The target was UPF0215 protein NEQ431 from Nanoarchaeum equitans.

Target sequence: MKKFARFIGIDDGYFVRNVHKKTKLIGAITKHTILDGVLSREITIDGDDVSEKIIDMIKNSNHYYQIRGIILYGITFAGFNIADVELIYKNLGLPIIIVMERPPKDIFYKAIEKYKPNGIELIKKAGPIYKTKTPFGYTYYQVYGIDKDTASNIINNLAIVSKIPEPARVAHMIARGVTKGDSSKPRAGGDSNPGPAG

Starting antibody Fv, numbered sequentially along each chain: VH: QVQLQESGPGLVKPSETLSLTCTVSGYWITDYYVHWVRQAPGKGLEWLGYIYYHGDTDYNTPFTSRLTISVDTSKNQFSLKLSSVTAADTAVYYCARDEETKDTGKFWIFEGYFDYWGQGTLVTVSS VL: EIVLTQSPDFQSVTPKEKVTITCRASQSIGSYIHWYQQKPDQSPKLLIKYASESFSGIPSRFSGSGSGTDFTLTINSLEAEDAATYYCQQEHSWPYTFGQGTKLEIK

Computed backbone of the complex, before any changes:
Amino acid sequence: MKKFARFIGIDDGYFVRNVHKKTKLIGAITKHTILDGVLSREITIDGDDVSEKIIDMIKNSNHYYQIRGIILYGITFAGFNIADVELIYKNLGLPIIIVMERPPKDIFYKAIEKYKPNGIELIKKAGPIYKTKTPFGYTYYQVYGIDKDTASNIINNLAIVSKIPEPARVAHMIARGVTKGDSSKPRAGGDSNPGPAG
Amino acid sequence: QVQLQESGPGLVKPSETLSLTCTVSGYWITDYYVHWVRQAPGKGLEWLGYIYYHGDTDYNTPFTSRLTISVDTSKNQFSLKLSSVTAADTAVYYCARDEETKDTGKFWIFEGYFDYWGQGTLVTVSS
Amino acid sequence: EIVLTQSPDFQSVTPKEKVTITCRASQSIGSYIHWYQQKPDQSPKLLIKYASESFSGIPSRFSGSGSGTDFTLTINSLEAEDAATYYCQQEHSWPYTFGQGTKLEIK
């Protein structure tokens, strides 16, 4: 990997299903691990527009031809809005790495079959799940338009504070910050939005 | 301070409906899944089902015909109803929180452990 | 349904000993297993998530390991307050299931 290559990490924001119709889609552009730009769009909760929004967001950015790869924080966005990695690759010509803290469980595939059955083919396009060891534990990933060993090296070069590479980690923080008002992990007890006083 | 607390009658007659409420404080129930788990005296833990705040729910197979889990977001509460009870339904009933998944919209990929539990309430089914 | 089989069902142990509890899944569940401690007349308390990740505030003497079908909870220097029943729980597939429990008593 080139020393100062730019990557874009992509994640969606907080939402409440059946209350919100849309949430934010955030792209965090890093030069190596240093944040260099932030892009945003809106996507439809449980919709079909995330791939087109990713394409539009990147293609119309000032960074487009400097970006060397896309790092997706998972394949699902805003619930069941599922990225079409083939469509994204065809339109942008950029390799795609999908990163996860853990491999999907059986429940994930059953939920797709039940609630978004046309999403099964999109899941299949992303191919097999690999894992790579980082100083912070194992990162699970899928690739499109790049071999798994090159993707493993990219992940390890960009995972500096967690097993999630910086572009995706920062996209997650920004997305949560702008939609929920606080990007911080909940304190012990898991309260990211304080409920009724006890 | 996250707290879950179960409440309801401690004694229920056979064939009647067991009805419990889980009152939540310290967080909004719209942010997490809630599960019901029970434990018969001297026995292990048995998962009953879950609910997400907007009504997405699923039940363990033996309970699909008798169990209803519901939510009242205005009161920050969950409820459990188990119909046609027998002595086999005598147990301590817990409500439990499933951590972290709702904030990213990626629940189905990542979470499924219970970080907070209520204190439990014993329900005895006796004639 | 995924069956979790714990071993042993019961163990009487001496303080300062290393204690190992195993949990075997009826099929591969990756690392989607969690460990709980339940003291008498108390609700379960989360110890270990995802096979090996310590939950916040859990003493370092508790550790977990394993992947696939075979998992282990280890208590490296048992203390008197560790007398409890220990459960593994899987969330790979519906329904969530628990192991039958391992009761530890202190001599």

Nothing was measured in the laboratory; all structures and effects on binding were computed predictions.

The first step, VL E91S, gave a predicted gain in affinity. Glu91, in CDR-L3, had lain against target Lys105 and formed a salt bridge with it, whereas serine held the same lysine through a backbone hydrogen bond. Elsewhere, VH Lys102 picked up a salt bridge to target Asp12. The lysine apparently did not need an acidic partner here, and a small side chain may have left it more room. This design became the baseline.

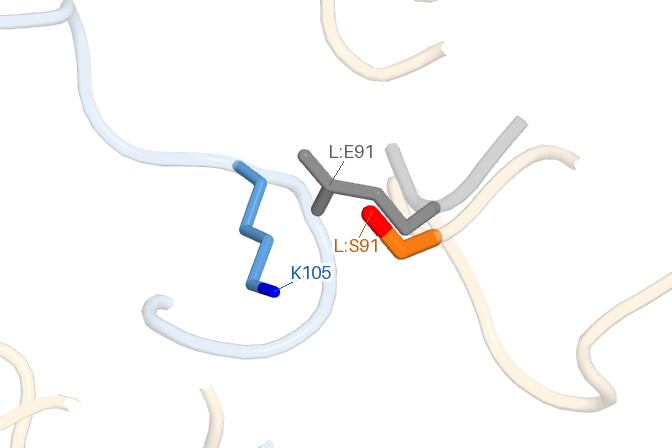
VL E91S beside target Lys105, with the old side chain gray, the new one orange and the target blue. These views use one predicted model apiece and draw its polar contacts as dashes; the text follows the consensus of the predictions, so the two can differ.

With VH E99F, predicted affinity was essentially unchanged. The CDR-H3 glutamate had no consistent partner, while phenylalanine reached target Arg187 and Ala188. The pose moved, however, and VH Asp31 lost its hydrogen bond to target Tyr14, so the new packing may simply have offset losses elsewhere. Glu99 stayed.

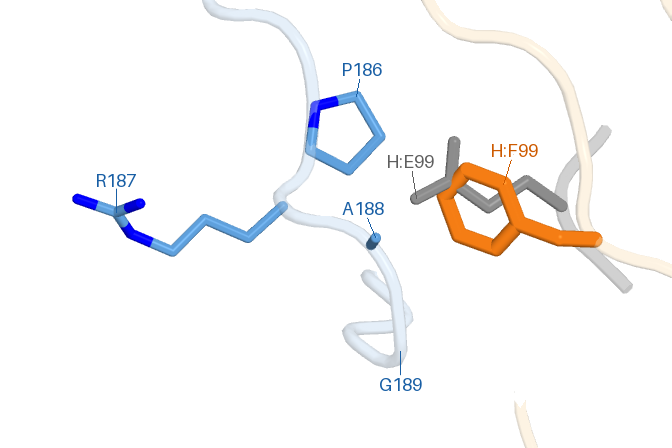
VH E99F with target Pro186, Arg187, Ala188 and Gly189.

VH K106L also ranked level with the baseline and was not kept. This CDR-H3 lysine had formed salt bridges with target Asp11 and Asp12 and hydrogen bonds with target Thr76. In a shifted pose, leucine instead nestled against target Thr76, Gly79, Phe80 and Phe108. Hydrophobic packing seemed to be a fair exchange for the charged contacts.

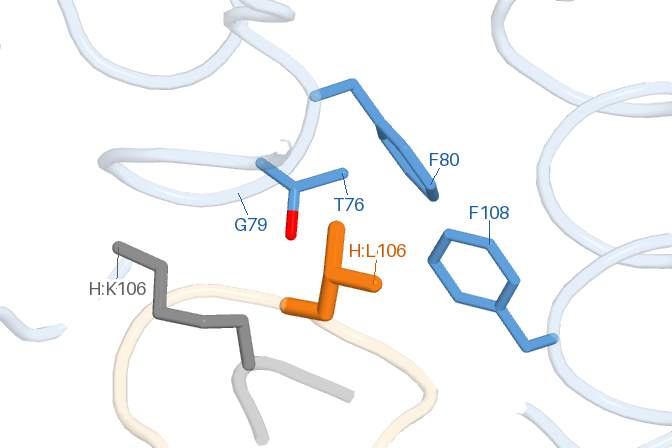
VH K106L near target Thr76, Gly79, Phe80 and Phe108, with the old binder laid onto the new pose.

The calculation favored the next substitution, VH W28Y. In CDR-H1, tryptophan had rested on target Gly195 and Pro196; tyrosine sat on Pro194 and Gly195 of the same loop. As the Fv resettled, VH Thr30 met target Val16. The smaller ring may have allowed a better seating while still offering a flat face to proline and glycine. Tyr28 was carried forward.

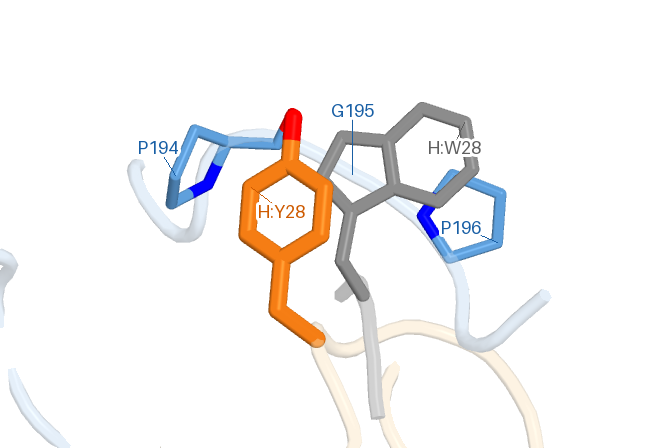
VH W28Y with target Pro194, Gly195 and Pro196.

VL S93I produced a large predicted loss and was discarded. Ser93, in CDR-L3, had only grazed target Asp106 and Ile107. With isoleucine the complex could not be modelled reliably, leaving no new contacts to interpret. A branched, hydrophobic side chain might have crowded the place where neighboring VL His92 paired with the target backbone, but that was only an inference.

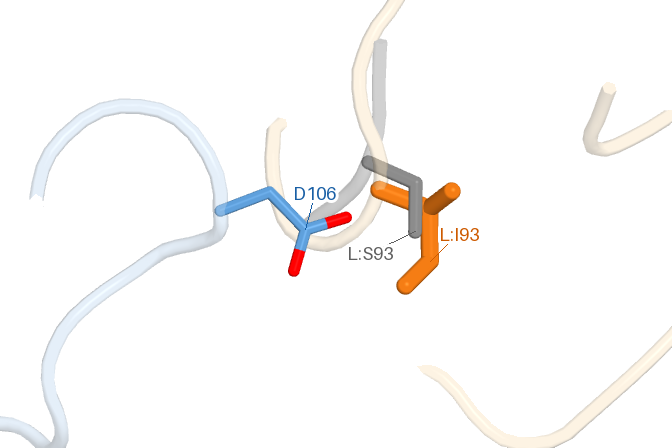
VL S93I near target Asp106, with the old binder superimposed on the new pose.

The pair VH Y116L/VL H92Y made no appreciable difference to the ranking. At the end of CDR-H3, where Tyr116 had lacked a stable contact, leucine touched target Asn193 and made a backbone hydrogen bond to target Ser192. VL Tyr92 did what histidine had done, lying against target Lys105 and Asp106 and pairing its backbone with those of target Asp106 and Ile107. The pose changed, and VH Trp108 and Ile109 came away from target Phe80 and Phe108, respectively. The baseline was retained.

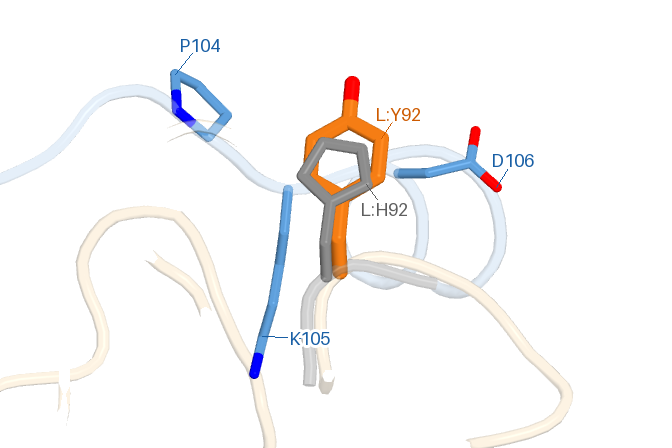
VL H92Y with target Pro104, Lys105 and Asp106.

VH Y28H/VL S93M was expected to reduce affinity and was set aside. Histidine gave up the packing of VH Tyr28 on target Pro194 and Gly195. Methionine pressed on target Asp106 more fully than serine had, but in the altered pose VL Ser91 lost its hydrogen bond to target Lys105. Either substitution could have been responsible, although the result fitted the idea that VL position 93 took bulk poorly.

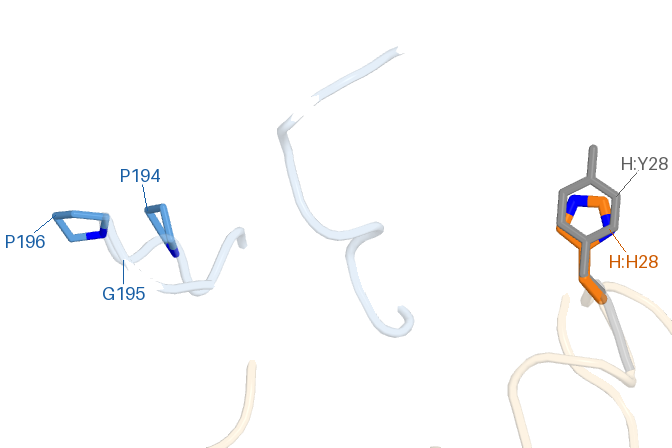
VH Y28H beside target Pro194, Gly195 and Pro196.

For VH K106S/VL H92Y, predicted affinity was higher. By this point VH Lys106 packed only against target Thr76, and serine made glancing contacts with that residue and others nearby, including target Gly74, Met100 and Pro104. VL Tyr92 again preserved the histidine's contacts, while adjacent VL Ser93 gained a hydrogen bond to target Asp106. Tyr92 had earlier been part of a neutral pair, but with a different partner, so neither substitution could be credited alone. Both entered the baseline.

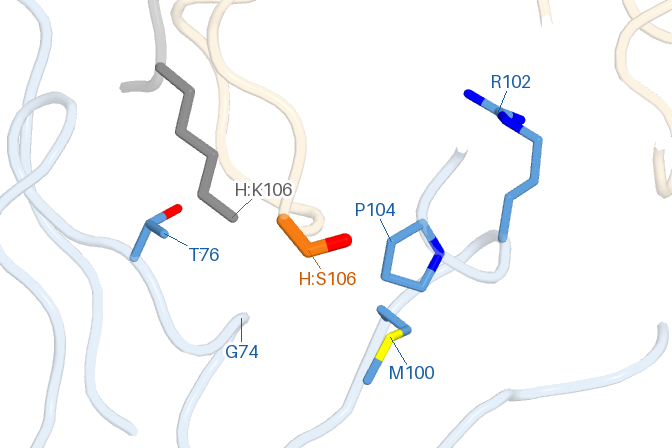
VH K106S among target Gly74, Thr76, Met100, Arg102 and Pro104, with the old binder laid onto the new pose.

VH R97V ranked far lower. From the base of CDR-H3, arginine had donated a hydrogen bond to the backbone of target Ala188; valine found no lasting partner. The Fv shifted, separating VH Thr30 from target Val16 and breaking the hydrogen bond between VH Tyr53 and target Arg17. So large a predicted loss suggested that the arginine also supported the shape or placement of the loops. It was left in place.

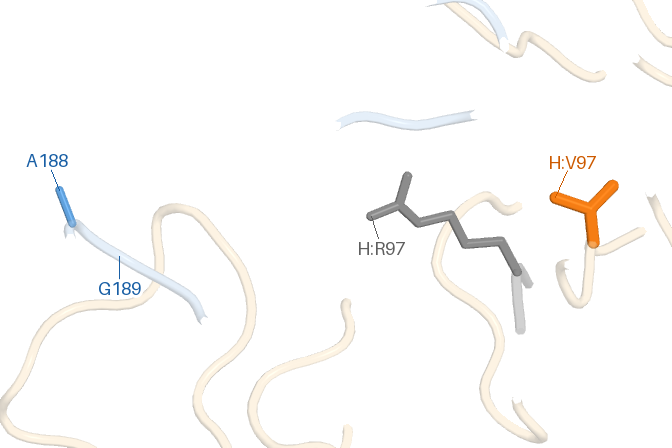
VH R97V with target Ala188 and Gly189.

The calculation was indifferent to VH G26W/H54S. Gly26, in CDR-H1, had brushed target Gly189, and tryptophan made no persistent contact despite its size. In CDR-H2, serine skimmed target Asn18 just as histidine had. A change of pose brought VH Tyr27 onto target Pro194 and Gly195 but cost the hydrogen bonds from VH Tyr53 and Asp56 to target Arg17 and Tyr115. Neither substitution was adopted.

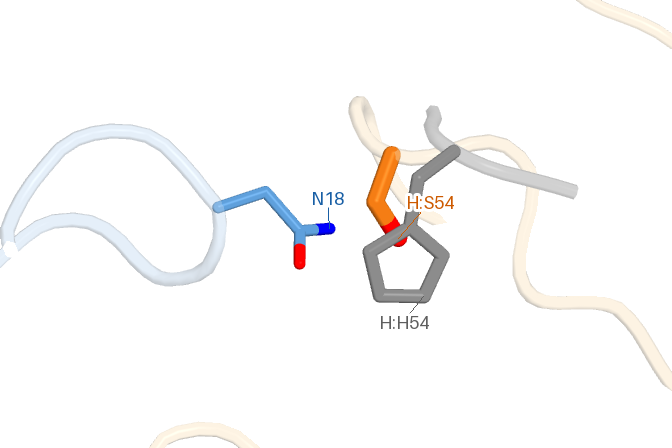
VH H54S beside target Asn18.

VH H54T/F107S was expected to enhance affinity, and it became the baseline. Threonine kept the same marginal contact with target Asn18. In CDR-H3, Phe107 had lain across target Arg102, Pro103, Pro104 and Phe108, and serine maintained none of this. VH Trp108 and Ile109 also lost packing. The contacts did not explain the predicted gain, and the effects of the two substitutions could not be separated.

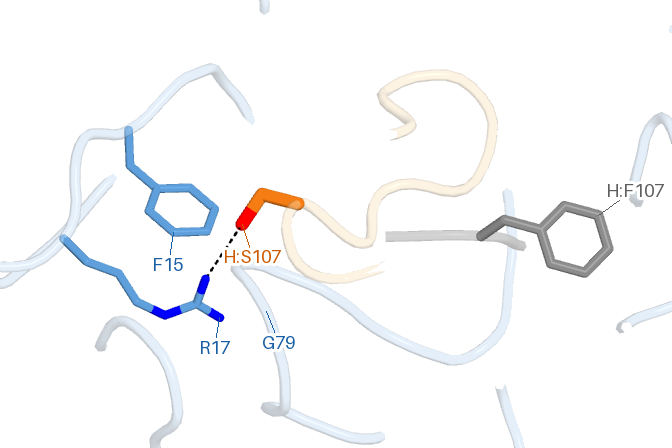
VH F107S with target Phe15, Arg17 and Gly79, the old binder overlaid on the new pose.

The next step, VH T30W, left predicted affinity about where it was. Threonine in CDR-H1 had touched target Val16. Tryptophan kept that contact, hydrogen-bonded to target Tyr14 and spread along the target from Pro194 to Ala197 as the pose adjusted. That glycine- and proline-rich tail was probably flexible, in which case the cost of ordering it could have cancelled the extra packing. Thr30 remained.

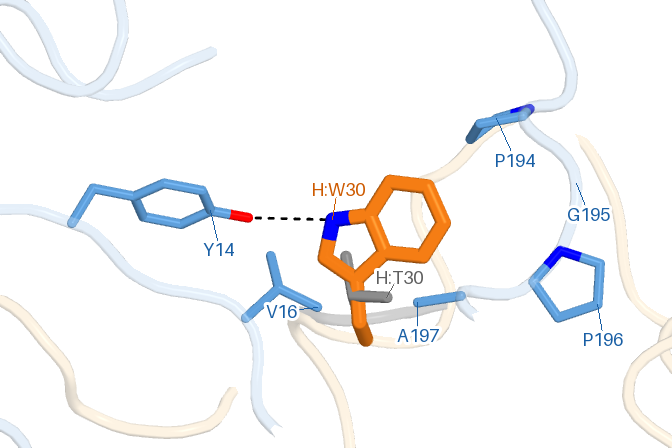
VH T30W with target Tyr14, Val16 and Pro194 through Ala197.

VH F110Q/Y116L brought neither a predicted gain nor a loss, and the baseline stood. In CDR-H3, glutamine gave up the phenylalanine's packing on target Ile107 but kept its backbone hydrogen bond to target Lys105, an interaction that needs no ring. Neither tyrosine nor leucine at VH position 116 engaged the target consistently. In the shifted pose, new contacts from VH Tyr32 and Arg97 to target Ala188 may have compensated.

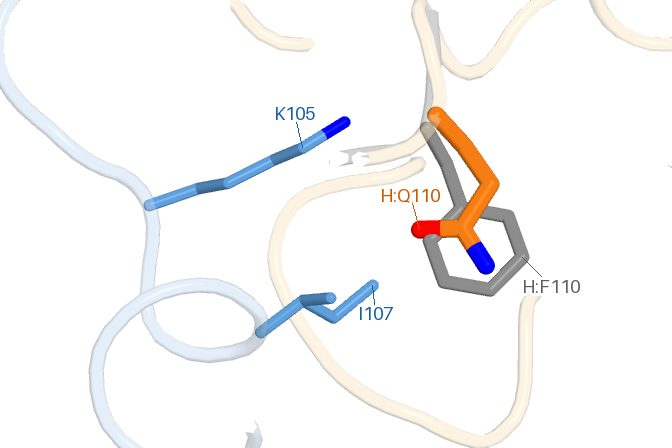
VH F110Q with target Lys105 and Ile107.

VH Y116W ranked about the same as the baseline and was not carried forward. Unlike tyrosine, the larger ring reached target Gly189, and the Fv moved so that VH Val2, Tyr27 and Ile29 met target Gly190, Gly195 and Pro196, respectively. Once again, more contact with the tail did not translate into higher predicted affinity.

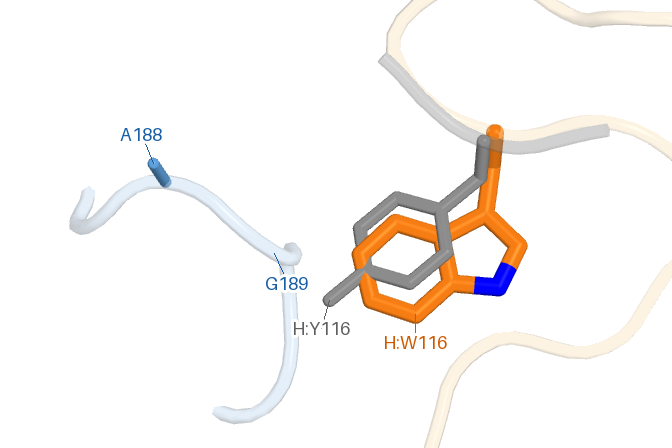
VH Y116W beside target Ala188 and Gly189.

The best design overall carried VH W28Y/H54T/K106S/F107S and VL E91S/H92Y. It ranked far higher than the start, and its interface was predicted with confidence.

Its sequence: VH: QVQLQESGPGLVKPSETLSLTCTVSGYYITDYYVHWVRQAPGKGLEWLGYIYYTGDTDYNTPFTSRLTISVDTSKNQFSLKLSSVTAADTAVYYCARDEETKDTGSSWIFEGYFDYWGQGTLVTVSS VL: EIVLTQSPDFQSVTPKEKVTITCRASQSIGSYIHWYQQKPDQSPKLLIKYASESFSGIPSRFSGSGSGTDFTLTINSLEAEDAATYYCQQSYSWPYTFGQGTKLEIK

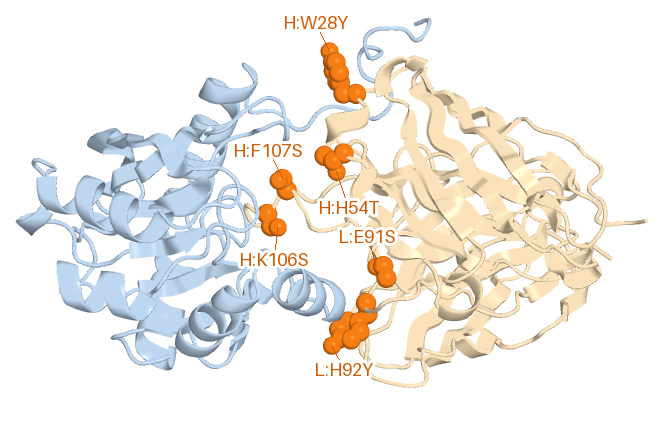
The whole final complex, with the target pale blue, the binder pale orange and the side chains that differ from the start as orange spheres.

Taken together, the predictions favored a binder centered on the target stretch from Arg102 to Ile107. Target Arg102 was met by the rings of VL Tyr32 and Tyr50 and the charge of VL Glu53. Target Lys105 was held by backbone hydrogen bonds from VL Ser91 and VH Phe110 and Glu111, while target Ile107 was covered by the aromatic VL Trp94, VL Tyr96 and VH Phe110. VL position 92 supplied backbone pairing as either histidine or tyrosine, and was best flanked by small, polar serines at 91 and 93. A second patch mixed packing with polar contacts: VH Thr30 on target Val16, VH Asp31 and Lys102 on target Tyr14, VH Tyr53 and Glu100 on target Arg17, and VH Asp56 on target Tyr115.

In VH, the calculation also preferred tyrosine at 28 and arginine at 97, although neither held a steady contact in the final model. It favored small, polar residues at VH 54, 106 and 107 too, but only as parts of paired substitutions. The predictions argued against bulky hydrophobic residues at VL 93 and against trading VH Arg97 for valine, and they offered no reward for larger aromatic side chains that added contact with the target's C-terminal tail.